# Side-chain swaps in a nanobody against LYR motif-containing protein 2

## The starting design

The starting design was a 121-residue nanobody, modelled against a mostly helical site on a gastropod LYR motif-containing protein 2.

Target sequence: MQFILRSEVLKLYRSFLRLSYKVEDKARRKELQYWIRSDFDSNKNHTEEEVIKMAISRGKLSLRELEQTIMIAK

Starting nanobody: QVQLVESGGRLVQTGGSLRLSCAASGDIDRILAMGWFRQAPGKEREFVAAIAARIDFTYYADSVAGRFTISRDNAKNTVALQMNSLKPEDTAIYYCAATVEDPRGNKPRYWGQGTQVTVSS

The predicted pose of the binder on its target:
Amino acid sequence: MQFILRSEVLKLYRSFLRLSYKVEDKARRKELQYWIRSDFDSNKNHTEEEVIKMAISRGKLSLRELEQTIMIAK
Amino acid sequence: QVQLVESGGRLVQTGGSLRLSCAASGDIDRILAMGWFRQAPGKEREFVAAIAARIDFTYYADSVAGRFTISRDNAKNTVALQMNSLKPEDTAIYYCAATVEDPRGNKPRYWGQGTQVTVSS
Repeated sequence: MQFILRSEVLKLYRSFLRLSYKVEDKARRKELQYWIRSDFDSNKNHTEEEVIKMAISRGKLSLRELEQTIMIAK
Repeated sequence: QVQLVESGGRLVQTGGSLRLSCAASGDIDRILAMGWFRQAPGKEREFVAAIAARIDFTYYADSVAGRFTISRDNAKNTVALQMNSLKPEDTAIYYCAATVEDPRGNKPRYWGQGTQVTVSS
């Protein structure tokens, strides 16, 4: 179970980073990447299964919001 | 479904300031992002600014960065666009937009009717 949850966290982190490259301005993109990395670093020490599942669920919602905020520009 | 109503557009002199407001109603809990667009006569509608519904993230077009500020008031379900240092090139109809996630996972975009901003020399 923990290995599956860690895989989901890494997958989510990669999704956030991939999305950040849709921000064309380099300075803004680097700022966003810093916030993504900082948020994931602050959550990586959770060991409780239910806490990790809640963080993944919130992260997926945040990913959808970030994606649509960038994509509304197109 | 979401309804968007813009307000605040008017005539203002170069260098002036103006605040636009957009009120959202309907299925507002499903809004993922809101934004502002503008369309000048004879030009295509262009992106101005966007804000995420709940996370702290804003995004601006290069032409307005540093002059315009998008913000939201979740208690009133409104998004505002503070426009400073206005130029004649900012003259346009300004449209509020929202991206909403429906129950099937589709993300339709909704538009307001627009509000006219005119910046005189």

Every structure and every effect on binding described here was computed, not measured. Residues are numbered sequentially along each chain, without an antibody numbering scheme.

The binder lay mainly along the target helix spanning Ser62 to Ala73. In CDR1, Leu32 and Ala33 shared contact with target Gln68. In CDR2, Arg54 formed a salt bridge with target Glu65, while Phe57 reached toward a second helix at target Arg28 and Leu32. CDR3 paired Glu101 with target Arg64, and framework residues Phe37 and Phe47 covered target Ile72 and Ala73.

Each round applied one or more swaps to the parent, the best design up to that point.

## Round 1: R54W, I55V and K107H

The binder carrying R54W, I55V and K107H underperformed the parent in predicted binding and was set aside. Binder Arg54 and Ile55 had both gripped target Glu65, and Lys107 had rested on target Gln68. The variant could not be placed reliably. Tryptophan cannot supply arginine's salt bridge, a plausible cost, but the three swaps were not separated.

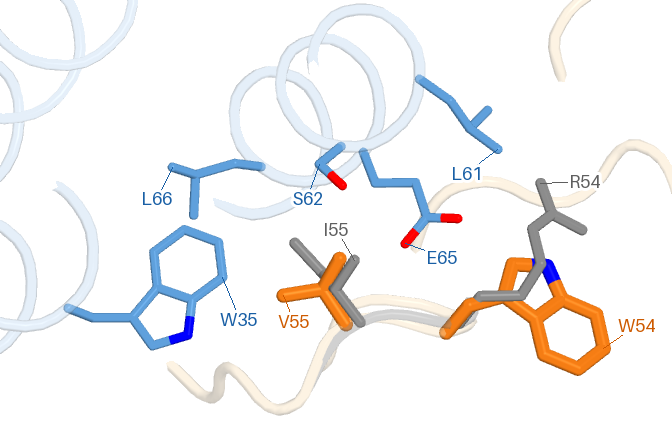
I55V and R54W near target Trp35, Ser62, Glu65 and Leu66, with old side chains gray, new ones orange and target residues blue. Dashes in these pictures mark polar contacts in a single prediction; a bond that most other predictions lack is treated as absent in the text.

## Round 2: I55L, F57W and Y59F

Together, I55L, F57W and Y59F produced tighter predicted binding, and this variant became the parent. Binder Leu55 left target Glu65 and Leu66 but reached Trp35. Binder Trp57 gave up target Thr69 and Ile70 and added Glu31 and Trp35. Binder Phe59 met target Val23, Leu66, Thr69 and Ile70, where tyrosine had touched only Ala73. The trio probably covered the largely nonpolar surface between the helices more fully.

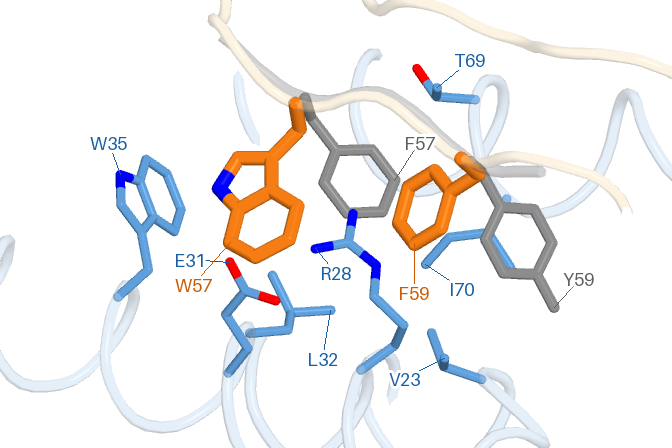
F57W and Y59F among target Val23, Arg28, Leu32, Trp35 and Ile70.

## Round 3: L32N

For predicted binding, L32N was strongly detrimental, and it was not kept. The binder's CDR1 leucine had lain against target Glu65 and Gln68. Asparagine might seem suited to such polar neighbours, but no dependable arrangement of the complex emerged, so the contacts offer no explanation.

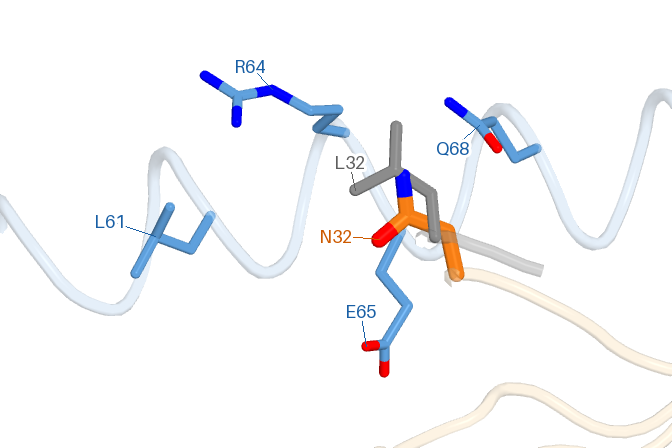
L32N beside target Arg64, Glu65 and Gln68.

## Round 4: E101W and K107S

With E101W and K107S, predicted binding went down, and the parent stayed. In CDR3, Ser107 added a hydrogen bond to target Gln68, while Trp101 merely leaned on target Arg64, where glutamate had made a salt bridge. The lost charge pair may have outweighed the new bond.

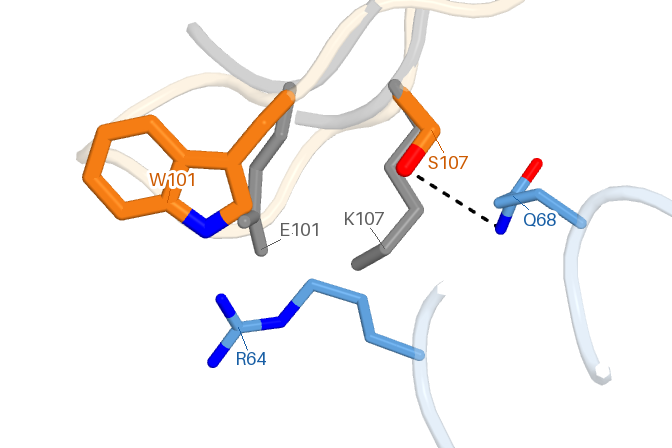
K107S and E101W with target Arg64 and Gln68.

## Round 5: A50V

For the A50V variant, computed affinity declined, so it was dropped. Binder Ala50 in CDR2 had only grazed target Thr69 and Ile72. Valine pressed on both and on Ala73, but binder Arg109 lost its packing against Ile72. A branched side chain may have been too bulky here, even though it touched more of the target.

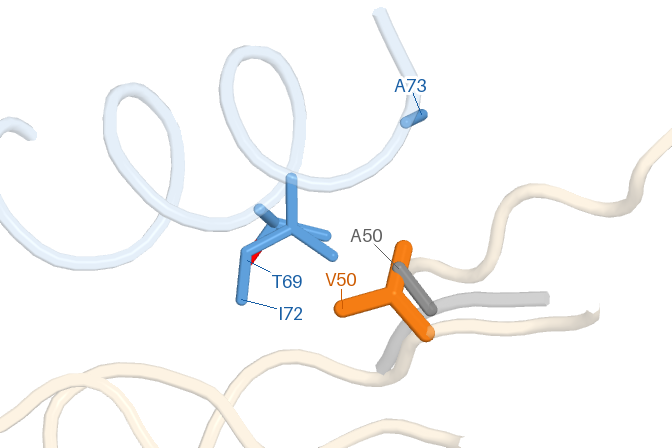
A50V facing target Thr69, Ile72 and Ala73.

## Round 6: A53G and T58E

Upon A53G and T58E, the complex was predicted to form far less readily, and neither swap was retained. In CDR2, Ala53 had brushed target Glu65, and the backbone of Thr58 had hydrogen-bonded to target Arg28. The variant's position was uncertain. Glycine may have loosened the loop, and offering that arginine an acidic partner did not rescue the pair.

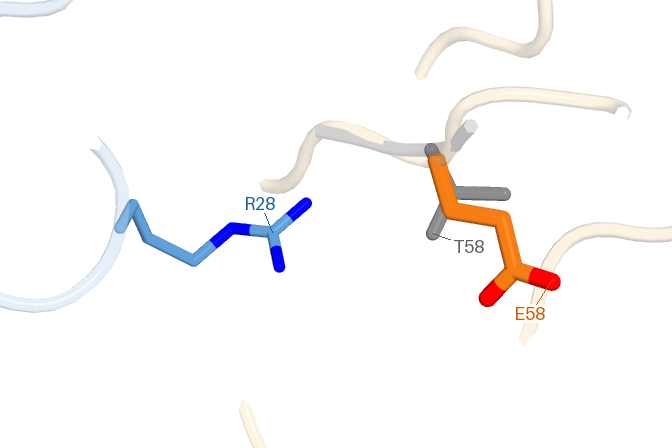
T58E near target Arg28, with the variant laid onto the parent's pose.

## Round 7: L32F, A53P and W57D

The binder with L32F, A53P and W57D fell far behind the parent in predicted binding and was discarded. No trustworthy pose resulted. Aspartate removed the large ring that had spanned target Arg28, Glu31, Leu32, Trp35 and Leu66, putting a charge beside nonpolar groups. That is a likely liability, although proline's constraint on CDR2 or the larger CDR1 residue could also have mattered.

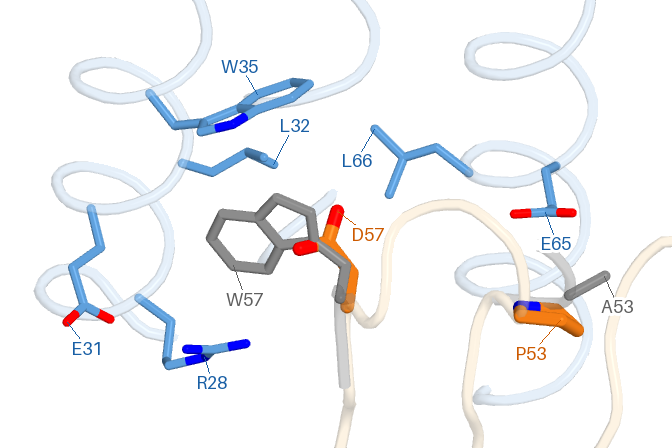
W57D and A53P with target Arg28, Leu32, Trp35, Glu65 and Leu66.

## Round 8: L32R, G35L and A50L

The combination of L32R, G35L and A50L gave much weaker predicted binding, leaving the parent in place. Binder Gly35 and Ala50 had both sat just within reach of target Ile72, and two leucines may have crowded it. Arginine at binder position 32 also brought a positive charge near both Glu65 and Arg64 of the target. Without a credible pose, these effects could not be untangled.

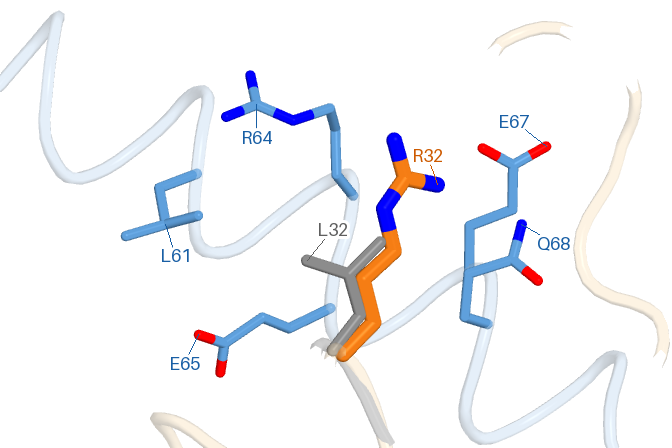
L32R near target Arg64, Glu65 and Gln68, with the variant superimposed on the parent's pose.

## Round 9: G35F

On its own, G35F was detrimental to predicted binding and was not adopted. The new CDR1 ring packed against target Ile72, which glycine had scarcely reached. However, binder Ala33 lost target Gln68 and Thr69, and binder Ala52 also lost Thr69. Despite some gains elsewhere, the ring seems to have displaced its small neighbours from the helix.

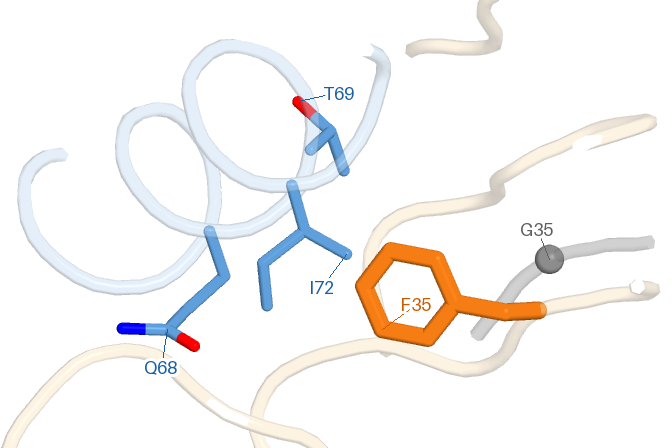
G35F beside target Gln68, Thr69 and Ile72.

## Round 10: A50S

With A50S, predicted binding went up, giving a new parent. Where alanine had made only glancing contact, binder Ser50 packed against target Thr69 and hydrogen-bonded to its backbone. Serine probably suited this narrow space because it added a polar bond without valine's bulk.

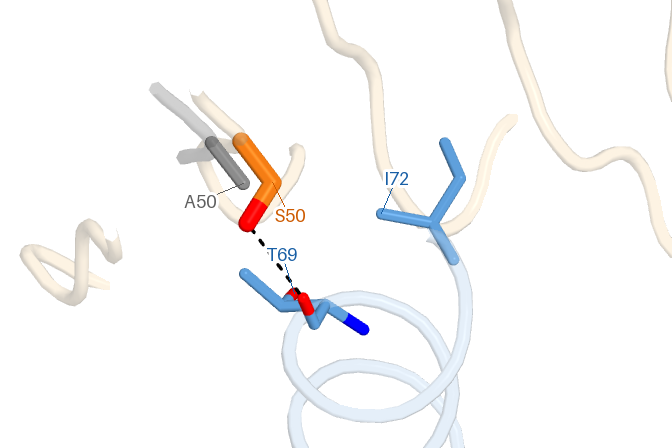
A50S next to target Thr69 and Ile72.

## Round 11: T58H, F59Q and E101L

For the variant with T58H, F59Q and E101L, expected affinity declined, and the swaps were dropped. Binder His58 preserved the backbone bond to target Arg28. Binder Gln59 kept only target Ile70, losing Val23, Leu66 and Thr69, and Leu101 touched target Arg64 without a salt bridge. Either the thinner nonpolar packing or the missing charge could account for the decline.

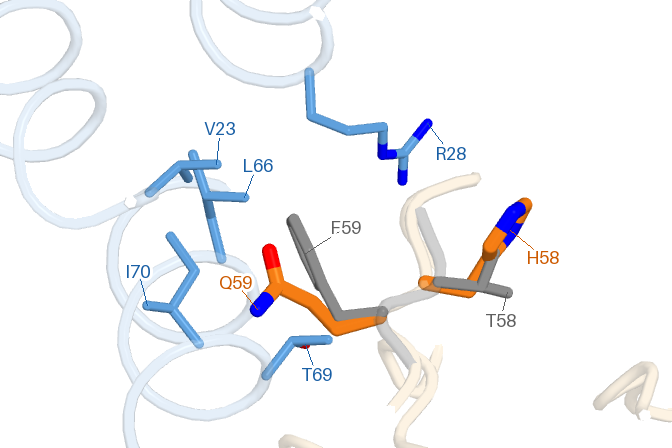
F59Q and T58H with target Val23, Arg28, Leu66, Thr69 and Ile70.

## Round 12: A52W and R109K

After A52W and R109K, the modelled complex formed far less readily, so the parent stood. Binder Ala52 had nestled against target Thr69, bonding to it through its backbone, and Arg109 had packed on target Ile72 and bonded to that residue's backbone. The variant found no convincing placement. Tryptophan probably lacked room, though the lysine may have contributed.

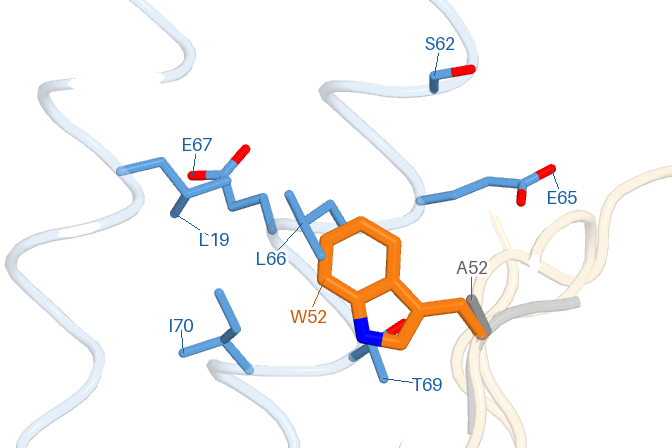
A52W near target Glu65, Leu66 and Thr69, with the variant overlaid on the parent's pose.

## Round 13: L32N and D56G

The binder carrying L32N and D56G outperformed the parent in predicted binding and replaced it. Binder Asn32 kept leucine's contacts with target Glu65 and Gln68 and added a hydrogen bond to Gln68. Position 56 in CDR2 had no lasting target contact before or after, but nearby Ala52 and Leu55 gained contact with target Glu65.

The same L32N swap had fared very poorly in round 3, before Ser50 and Gly56 were present. Glycine may have let CDR2 settle differently, but either background change could have enabled the asparagine.

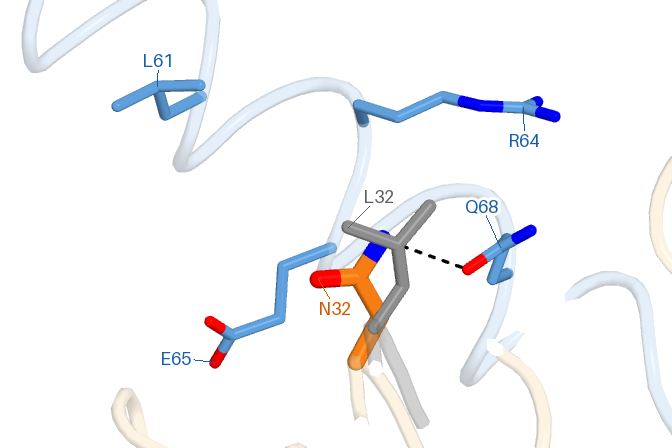
L32N with target Arg64, Glu65 and Gln68.

## Round 14: A33S and S50A

Combining A33S and S50A left predicted binding about unaltered, and the parent was retained. Binder Ser33 kept target Thr69 but lost Gln68. Binder Ala50 gave up the bond to target Thr69 and touched Ile72 instead. Either the serine at 50 mattered less in this setting or the two swaps offset each other.

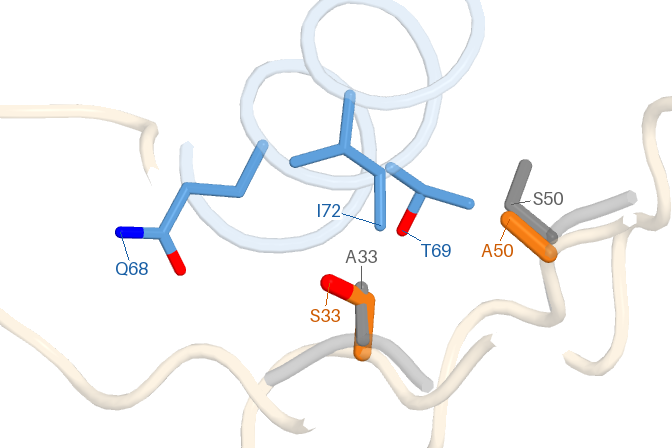
A33S and S50A along target Gln68, Thr69 and Ile72.

## Round 15: N32L

For predicted binding, the reversion N32L was detrimental, so asparagine stayed. Binder Leu32 touched target Arg64 as well as Glu65 and Gln68, but the hydrogen bonds to Gln68 from binder positions 32 and 99 both disappeared. This single swap showed that asparagine was favored once Ser50 and Gly56 were present, probably for those polar bonds.

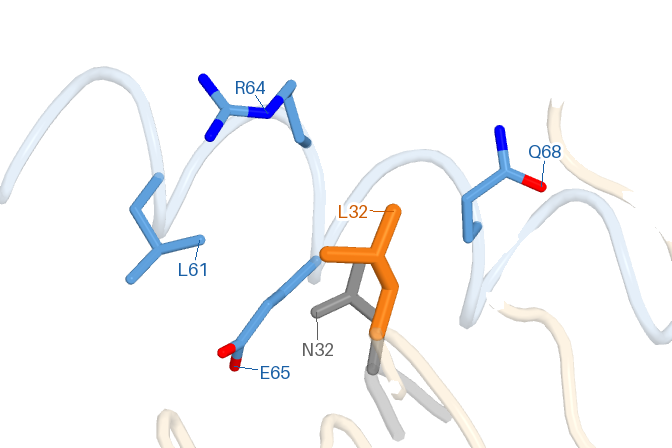
N32L beside target Arg64, Glu65 and Gln68.

## Round 16: W57L and T99H

With W57L and T99H, predicted binding dropped sharply, and both were rejected. Binder Trp57 had bridged the two target helices, while Thr99 in CDR3 had hydrogen-bonded to target Gln68 and packed against Ile72. No reliable pose remained. Leucine may have been too small to replace the ring, or histidine too large to replace threonine.

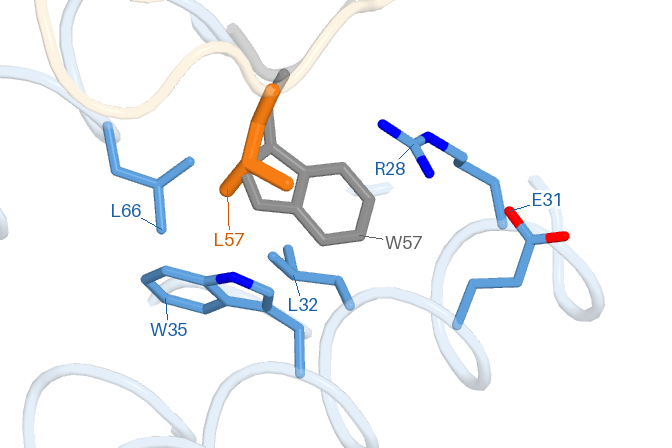
W57L among target Arg28, Glu31, Leu32, Trp35 and Leu66.

## Round 17: F59Y

For the F59Y variant, computed affinity declined, and phenylalanine was kept. Binder Tyr59 held on to target Val23 but traded Arg28, Leu66, Thr69 and Ile70 for Ala73, and binder Leu55 lost target Trp35. The added hydroxyl probably fitted poorly in this nonpolar patch, in keeping with glutamine's reduced contacts in round 11.

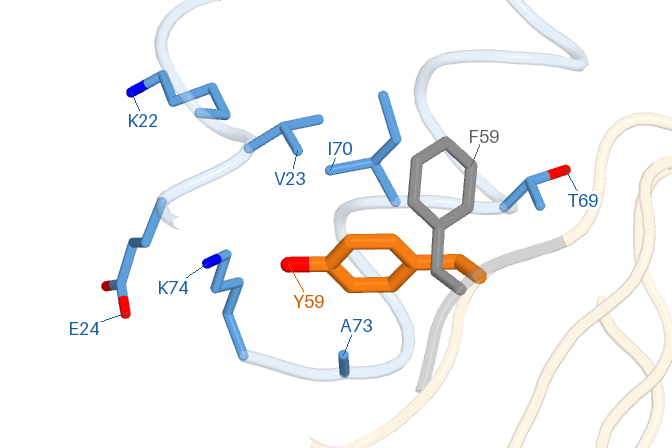
F59Y near target Val23, Thr69, Ile70 and Ala73.

## The best design

The best design came from round 13 and carried L32N, A50S, I55L, D56G, F57W and Y59F. Its predicted binding was far better than that of the start, and its interface was modelled with confidence.

Final nanobody: QVQLVESGGRLVQTGGSLRLSCAASGDIDRINAMGWFRQAPGKEREFVASIAARLGWTFYADSVAGRFTISRDNAKNTVALQMNSLKPEDTAIYYCAATVEDPRGNKPRYWGQGTQVTVSS

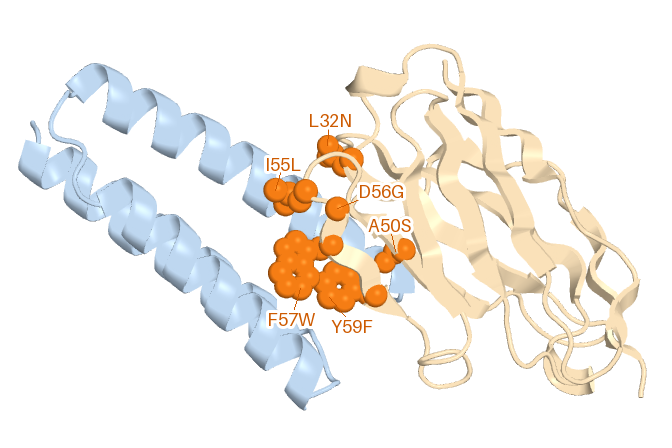
The final complex, with the target pale blue, the binder pale orange and side chains that differ from the start as orange spheres.

## What this target wants from a binder

The predictions favor nonpolar CDR2 side chains over target Val23, Leu32, Trp35, Leu66 and Ile70. Binder Leu55, Trp57 and Phe59 filled that role, although only phenylalanine's advantage, over tyrosine, was tested alone.

Along target Arg64, Glu65 and Gln68, they favor polar partners. Binder Glu101 and Arg54 supplied salt bridges, and every variant lacking either fared worse, always alongside other swaps. Binder Thr99 and Asn32 hydrogen-bonded to Gln68, but asparagine was favored only in the design that also had Ser50 and Gly56.

Facing target Thr69 and Ile72, the predictions favor small residues: glycine at binder position 35, serine or alanine at 50 and, less certainly, alanine at 52. They argue against adding bulk at these close approaches, placing polar groups at 59, or shrinking the ring at 57.